# Shaping a nanobody against an MmcQ/YjbR family protein

The target is a predicted DNA-binding protein of the MmcQ/YjbR family, from Bacillaceae. Its site combines helices, a loop and strand near the N-terminus, and the C-terminal tail.

Target sequence: MKQMIEEVCMAQVGAVRDVKEEWGGAIRFTVGGKMFAMLGQNRNGDDIVTLKCAPEKVEQYRHDFSSVVQGYYMNKTHWNSVLLQDSDVPTEVMEQMIGHSYACVVAGLPKKVRESLIL

Starting nanobody: QWQLVESGGGLVQAGGSLRLSCTASGFTVSKYSMGWYRQTAGNEREWVAFINIGPGTVYADSVEGRFTISRDNAKNTVYLQMNSLKPEDTAVYYCAAILPNRGTGGHTLYWGQGTPVTVSS

Predicted starting complex, target first:
Amino acid sequence: MKQMIEEVCMAQVGAVRDVKEEWGGAIRFTVGGKMFAMLGQNRNGDDIVTLKCAPEKVEQYRHDFSSVVQGYYMNKTHWNSVLLQDSDVPTEVMEQMIGHSYACVVAGLPKKVRESLIL
Amino acid sequence: QWQLVESGGGLVQAGGSLRLSCTASGFTVSKYSMGWYRQTAGNEREWVAFINIGPGTVYADSVEGRFTISRDNAKNTVYLQMNSLKPEDTAVYYCAAILPNRGTGGHTLYWGQGTPVTVSS
């Protein structure tokens, strides 16, 4: 699961991978300088991926999947975390969640930054 | 050997529509980000739209609301639906595979042959 998440995140246009030593070695993925995915651990040491989500979809994902919970250390109305051990989130849905997170972040970027992603 | 072949270009009157197709061989379009670019004579290619893995699509401001990029994985094909065409949309349109440089923020583009589009007033 983790390797697939890293590969999908790195496949996004303009994605920058950054290891955050100060966050216990979590792997942050940014676009235009803004985070769209964080692959790390919660306080219990569970492997999670934290993804941005439109407010209207946040509760739907948490309802549909038991592995989807409130975003770890993030605004709960815009972020979800997915527990990766024995996750009930199918691979296809995980890819959709990553793509959705990326789109949410890019929509919030300044126009000049958005346009520079593909140069 | 990788190939991208664009089709569907042609002459259309302003306000009309065209659908461009880009069929890939040698690789699977669902494994990469795919984009459309366009070029007028004497200018650099400009980005039009791209589609990532997942539902992520991004458009240049000049085409947003008029153009739609999509992907049909069964046909290994990427489309650009172009509506409400303007003379300013006249260009050679290129499909590209967008190969990220693994987490660096950079990328490499693999280009198709191009398909010309002319929008007459």

Numbering is sequential along each chain and follows no antibody scheme. All structures and binding outcomes here are computed estimates, not measurements.

The nanobody meets the site with its framework and three binding loops, CDR1 to CDR3. Each variant is made from the best design so far, called the reference, and compared with it. Residues belong to the nanobody unless identified as the target's.

## The target's tail and first helix

Q: Phe50 rests against target Val13, Tyr102 and Ile118, while His107 touches target Ile118 and Leu119, hydrogen-bonding to the former's backbone. Do Phe50→Glu and His107→Val strengthen or weaken the complex?

A: They are predicted to weaken it greatly, leaving no reliable binding arrangement. A charge among nonpolar side chains is probably costly, and valine's side chain cannot hydrogen-bond.

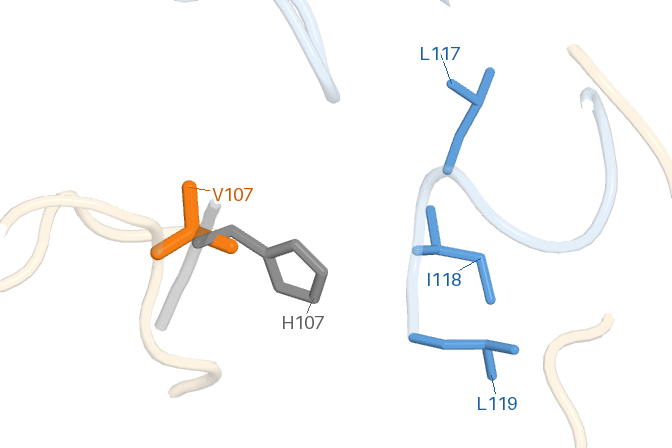
His107→Val overlaid on the reference pose, with the old side chain gray, the new one orange and target Leu117, Ile118 and Leu119 blue. These views use one predicted model apiece and draw its polar contacts as dashes; some don't hold up in repeat predictions, and the text doesn't count them.

Q: Ser33 hydrogen-bonds to the backbone of target Ala11, Phe50 covers target Val13, Tyr102 and Ile118, and Pro100 meets target Met10 and Ala11. Ser33→Thr, Phe50→Ile and Pro100→Asn: good or bad for binding?

A: Bad; predicted binding drops sharply, and the nanobody's placement becomes uncertain. Polar asparagine may suit that nonpolar patch poorly, though any of the three could be responsible.

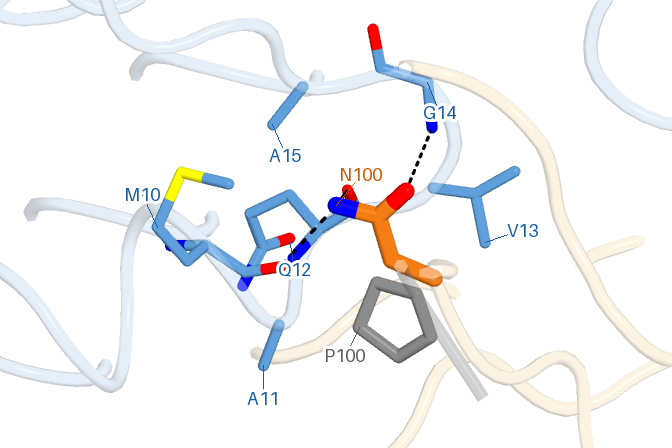
Pro100→Asn beside target Met10 through Ala15.

Q: Val58 touches target Val106, and His107 holds target Ile118 and Leu119. How would Val58→Ile and His107→Tyr change the interaction?

A: They would be expected to weaken it severely. No convincing complex emerges, perhaps because this reference cannot accommodate both larger side chains at once.

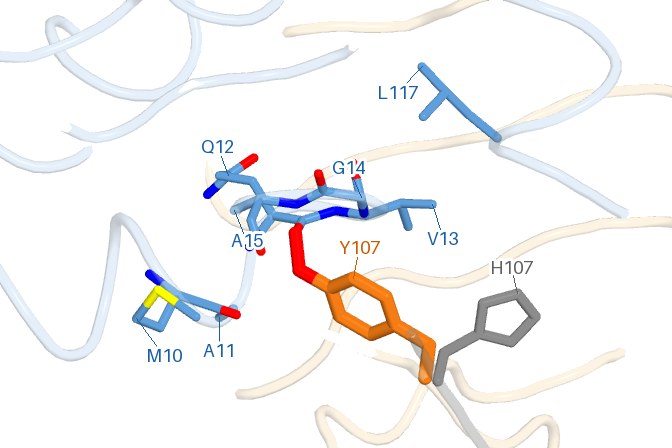
His107→Tyr with target Met10 through Ala15 and Leu117.

Q: Ser33 bonds to target Ala11, Gly56 grazes target Gly99 and Ala103, and Arg102 forms a salt bridge with target Glu7 while touching target Met10. Which binds more tightly, the reference or the variant with Ser33→Asp, Gly56→Ser and Arg102→Ser?

A: The reference, by a wide predicted margin. The variant cannot be placed reliably. Serine can neither form the salt bridge nor adopt all of glycine's backbone shapes, which may contribute.

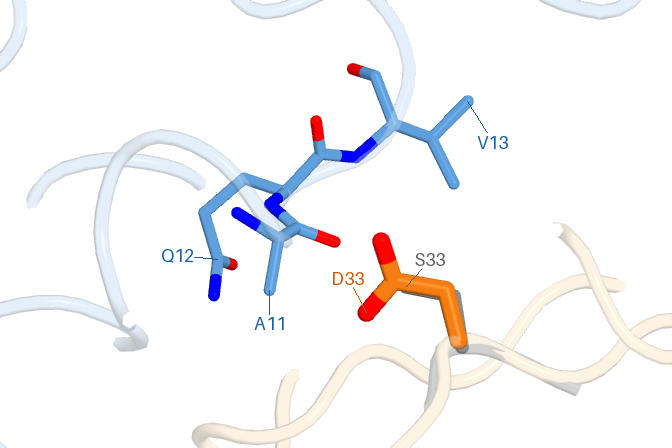
Ser33→Asp overlaid on the reference pose, near target Ala11, Gln12 and Val13.

Q: Pro100 lies on target Met10 and Ala11, and Arg102 engages target Glu7 and Met10. Which way does binding move with Pro100→Val and Arg102→Leu?

A: Upward: predicted binding improves, and this becomes the reference. Val100 contacts target Ala11 and Val13, and Leu102 target Met10 and Ala11. The salt bridge and Ser33's hydrogen bond disappear, but Gly103 and Thr104 gain backbone bonds to target Met10 and Ala15, suggesting a better-seated CDR3.

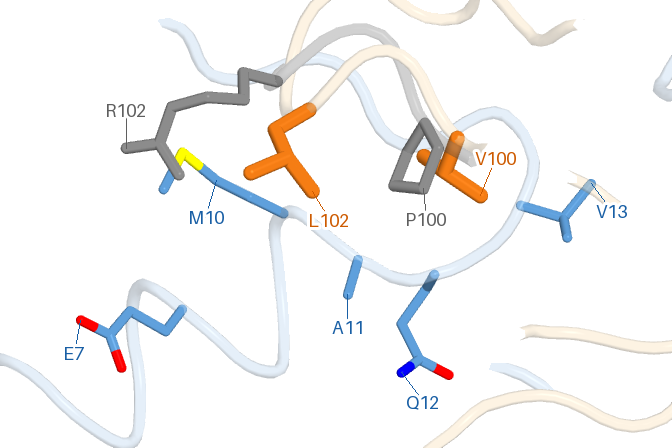
Pro100→Val and Arg102→Leu beside target Glu7, Met10, Ala11 and Val13.

## Around target Val13 and Ile118

Q: Phe50 spans target Val13, Tyr102 and Ile118, and Thr57 just reaches target Ala103. Do Phe50→Leu and Thr57→Ile strengthen or weaken the complex?

A: Neither, in the prediction, so the reference stays. Leu50 keeps target Val13 and Ile118, and Ile57 remains peripheral. The aromatic ring appears dispensable.

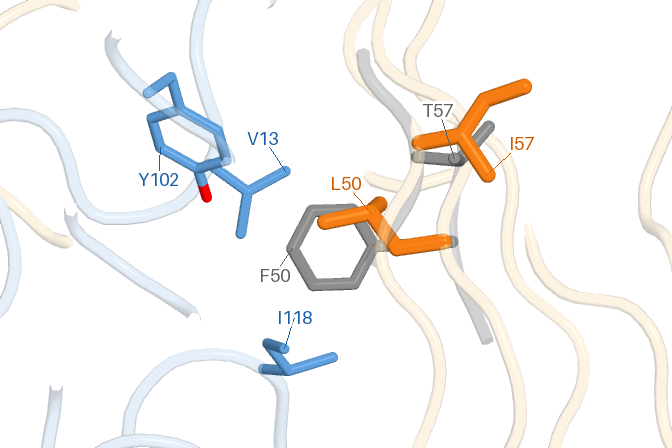
Phe50→Leu and Thr57→Ile with target Val13, Tyr102 and Ile118.

Q: Val100 sits on target Ala11 and Val13, and Gly103 makes backbone hydrogen bonds with target Met10 and Arg17. Val100→Leu and Gly103→Met: good or bad for binding?

A: Bad; computed binding falls steeply, with no dependable fit. A side chain at position 103 may keep the two backbones apart.

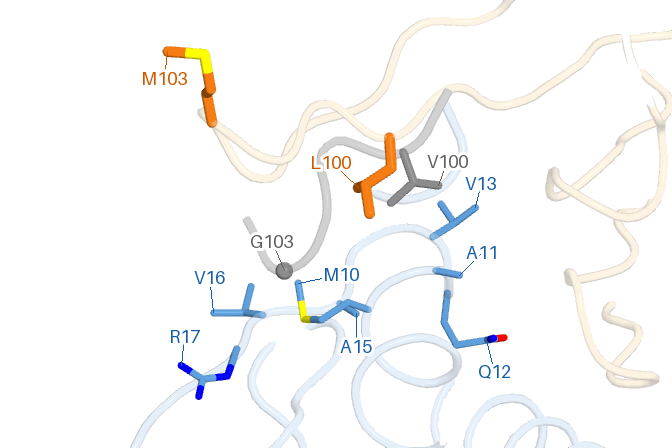
Val100→Leu and Gly103→Met near target Met10, Ala11, Val13 and Arg17.

Q: Asn52 hydrogen-bonds to target Gln12 and Val13, Leu102 touches target Met10 and Ala11, and His107 holds target Ile118. How would Asn52→Ser, Leu102→Arg and His107→Arg change the interaction?

A: They are predicted to strengthen it, and all three carry forward. The nanobody shifts: Ser52 bonds to the backbone of target Gly99 and touches target Tyr102, while Arg102 has no stable partner. Arg107 bonds to the backbones of target Ser116, Leu117 and Leu119, a broader hold that may explain the gain.

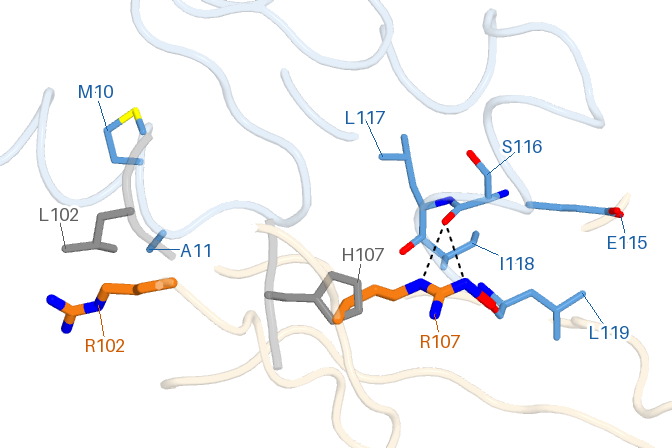
His107→Arg and Leu102→Arg with target Met10, Ala11 and Glu115 through Leu119.

Q: Phe50 now meets target Tyr102 and Ile118, and Arg107 bonds along the target's tail. Which binds more tightly, the reference or the variant with Phe50→Leu and Arg107→His?

A: The variant, as modelled, and it becomes the reference. Leu50 retains target Ile118. His107 nestles against target Val13, Ile118 and Leu119 and bonds to the last two backbones. Its ring probably helps by combining packing with hydrogen bonding.

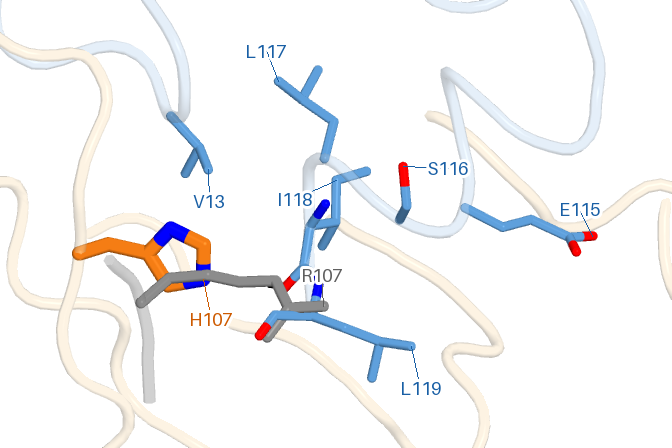
Arg107→His among target Val13, Leu117, Ile118 and Leu119.

Q: Arg102 now touches target Met10, His107 bridges target Val13 and the tail, and Leu109 brushes target Ile118 and Leu119. Which way does binding move with Arg102→Lys, His107→Met and Leu109→Phe?

A: Downward: predicted binding deteriorates greatly, and no clear arrangement emerges. Methionine's inability to replace histidine's hydrogen bonds is one plausible cause.

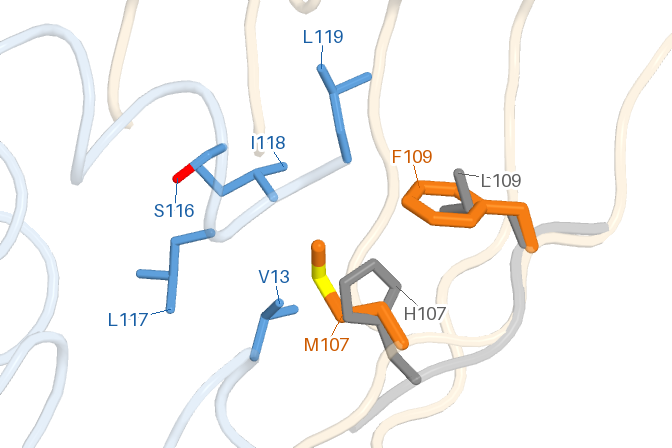
His107→Met and Leu109→Phe overlaid on the reference pose, beside target Val13, Ile118 and Leu119.

## CDR2 and CDR3 beside the target's loop

Q: Leu50 touches target Ile118, Ser52 target Tyr102 and Ile53 target Ala11; Ser52 and Ile53 also hydrogen-bond to target Gln12. Do Leu50→Met, Ser52→Leu and Ile53→Tyr strengthen or weaken the complex?

A: They weaken the modelled complex greatly. Met50 keeps target Ile118, Leu52 meets target Gly99, Tyr102 and Ala103, and Tyr53 target Val8 and Ala11. Both bonds to target Gln12 vanish, and the added packing apparently cannot compensate.

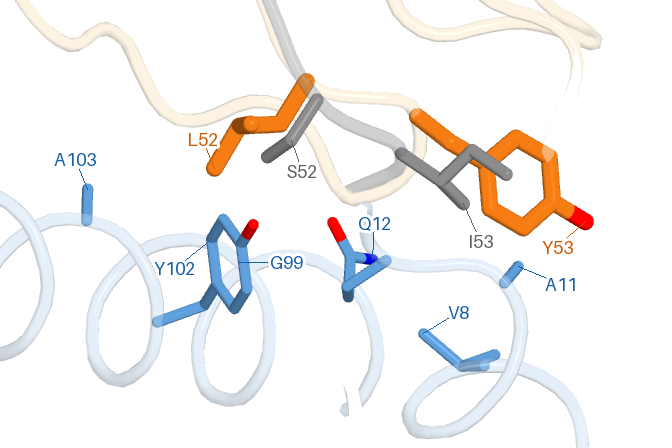
Ile53→Tyr and Ser52→Leu near target Val8, Ala11, Gln12 and Tyr102.

Q: Leu50 contacts target Ile118, Gly56 skims target Gly99, His100 and Ala103, and Val100 covers target Ala11 and Val13. Leu50→Trp, Gly56→Gln and Val100→Tyr: good or bad for binding?

A: Bad; predicted affinity plunges, and the placement is unreliable. All three add bulk, so crowding seems likely.

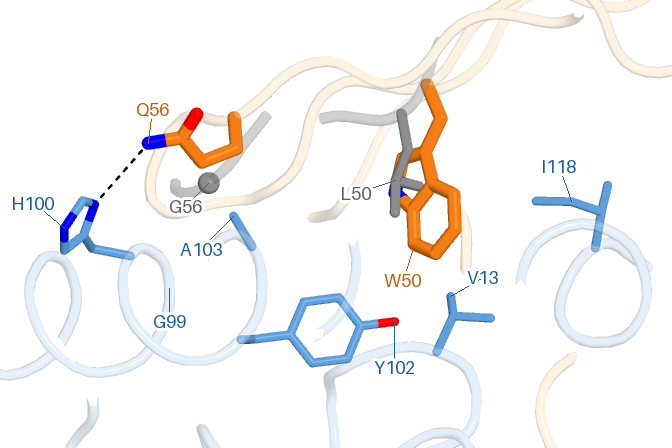
Leu50→Trp and Gly56→Gln with target Val13, Gly99, Ala103 and Ile118.

Q: Ser52 engages target Gln12 and Tyr102, Thr57 grazes target Ala103, and His107 holds target Val13, Ile118 and Leu119. How would Ser52→Thr, Thr57→Ile and His107→Tyr change the interaction?

A: They are expected to strengthen it, and all three are kept. Thr52 and Ile57 preserve the old contacts. Tyr107 adds packing against target Leu117 and bonds to the backbones of target Leu117 and Leu119, while CDR3 gains contacts with target Glu7, Met10 and Gln12. Tyrosine fares poorly in the earlier pairing with Val58→Ile, so any benefit probably depends on its surroundings.

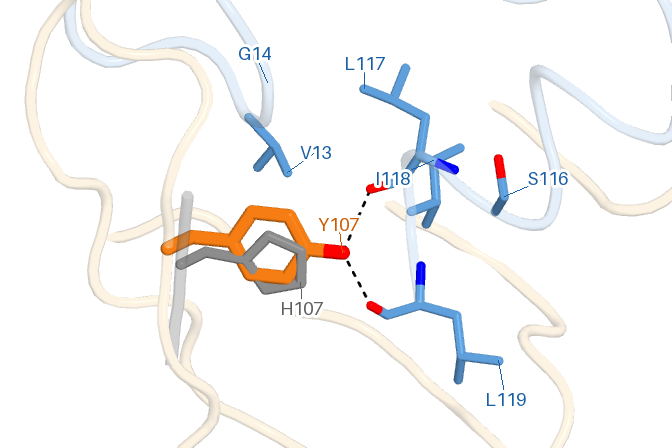
His107→Tyr beside target Val13, Leu117, Ile118 and Leu119.

Q: Thr52 engages target Gln12 and Tyr102, Val100 covers target Ala11 through Val13, and Tyr107 links target Val13 to the tail. Which binds more tightly, the reference or the variant with Thr52→Ser, Val100→Pro and Tyr107→Asn?

A: The reference is predicted to, by far. Ser52 keeps its partners, but Pro100 has no lasting contact and Asn107 only brushes target Val13 and Gly14. The CDR3 changes are the likelier cause.

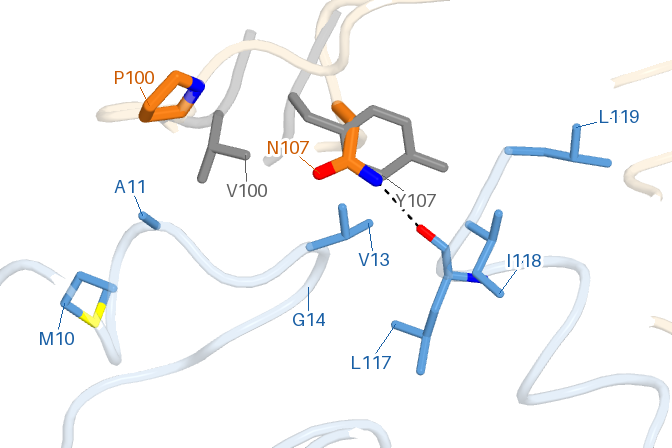
Tyr107→Asn and Val100→Pro with target Ala11, Val13 and Leu117 through Leu119.

## The interface rim and backbone contacts

Q: Tyr59 lightly touches target Arg114, as Leu109 does target Leu119. Which way does binding move with Tyr59→Ile and Leu109→Ile?

A: Sharply downward, in the prediction. Ile59 has no consistent partner, and Ile109 grazes target Ile118. These slight contacts do not explain the drop, although CDR3 losses at target Glu7, Met10 and Gln12 suggest an indirect effect.

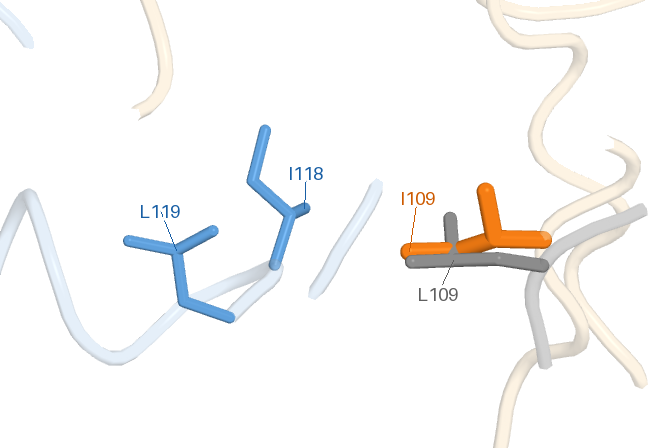
Leu109→Ile beside target Ile118 and Leu119.

Q: Gly54 makes a backbone bond with target Gln96, Val58 rests on target Ala103 and Val106, and Leu109 skims target Leu119. Do Gly54→His, Val58→Phe and Leu109→Tyr strengthen or weaken the complex?

A: They are predicted to weaken it severely, and no trustworthy fit appears. Rings at positions 54 and 58 may be too large to lie against the target's helix.

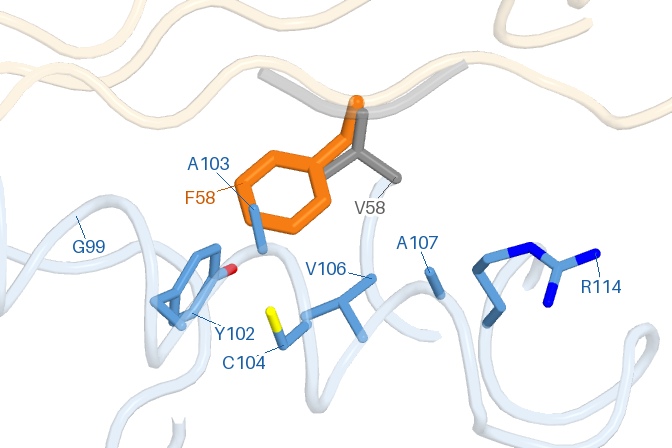
Val58→Phe overlaid on the reference pose, near target Tyr102, Ala103 and Val106.

Q: Ile53 bonds through its backbone to target Gln12, as Gly103 does to target Met10 and Arg17; Tyr107 holds target Val13 and the tail. Ile53→Gln, Gly103→Leu and Tyr107→Phe: good or bad for binding?

A: Bad; computed binding drops heavily, leaving the arrangement unresolved. Bulk at position 103 and the loss of tyrosine's hydroxyl could each contribute.

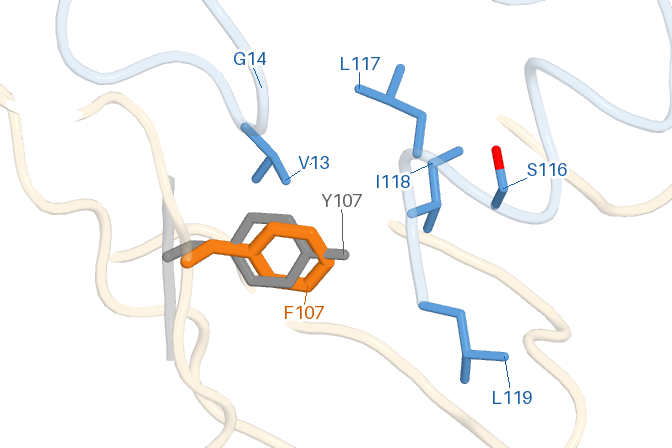
Tyr107→Phe overlaid on the reference pose, with target Val13 and Ser116 through Leu119.

Q: Pro55 brushes target Gln96, Gly99 and His100, and Gly105 pairs with the backbone of target Ala15. How would Pro55→Tyr and Gly105→Asn change the interaction?

A: They would be expected to weaken it greatly. Tyr55 finds no stable partner, Asn105 loses the backbone bond, and Thr52 and Gly54 lose their hydrogen bonds too. Proline and glycine probably help shape these loops.

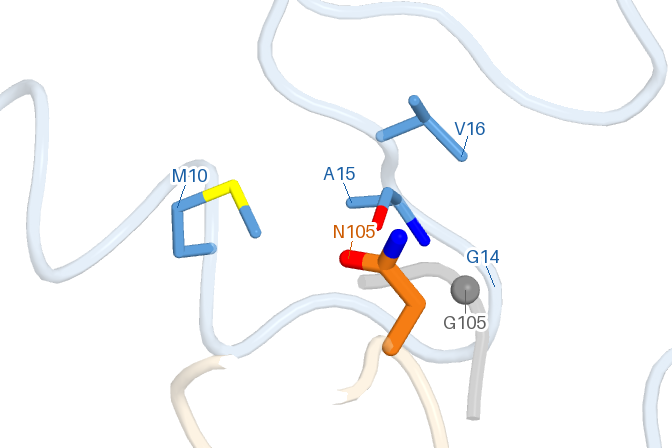
Gly105→Asn near target Gly14, Ala15 and Val16.

Q: Ile53 bonds to target Gln12, and Gly103 to the backbones of target Met10 and Arg17. Which binds more tightly, the reference or the variant with Ile53→Val and Gly103→Arg?

A: The reference, as modelled. Val53 keeps its bond and touches target Ala11, but Arg103 makes no lasting contact and Thr104 loses its bond to target Ala15. Replacing glycine likely disrupts the backbone pairing.

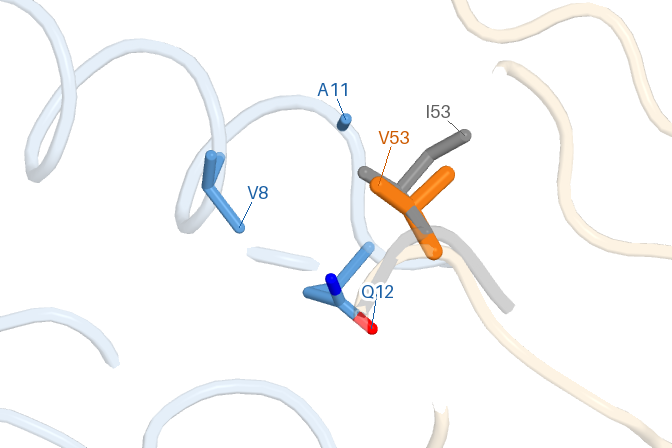
Ile53→Val beside target Val8, Ala11 and Gln12.

## The whole interface

The best design carries Phe50→Leu, Asn52→Thr, Thr57→Ile, Pro100→Val and His107→Tyr. It is predicted to bind far better than the starting nanobody, with a confidently modelled interface.

Final sequence: QWQLVESGGGLVQAGGSLRLSCTASGFTVSKYSMGWYRQTAGNEREWVALITIGPGIVYADSVEGRFTISRDNAKNTVYLQMNSLKPEDTAVYYCAAILVNRGTGGYTLYWGQGTPVTVSS

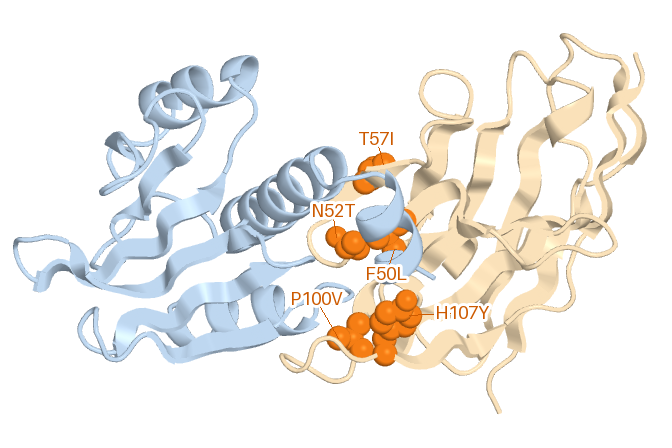
The final complex, with the target pale blue, the nanobody pale orange and side chains that differ from the start as orange spheres.

The predictions favor nonpolar packing supported by backbone hydrogen bonds. Ile98 and Val100 cover target Val13, Trp47 and Leu50 meet target Ile118, and Val58 fits against target Ala103 and Val106. Position 107 does best with a ring that can also hydrogen-bond to the target's tail, and position 52 with a small polar side chain near target Gln12. In the framework, Tyr37 holds the tail and Asp61 forms a salt bridge with target Arg114.

Because every variant combines changes, these preferences are inferences. They favor keeping glycine at positions 54, 103 and 105, where the backbones pair, and leaving Tyr59 and Leu109 alone. They argue against a charge at position 50, bulky additions across CDR2 or at position 100, and side chains at position 107 that give up the hydrogen bonds to the tail.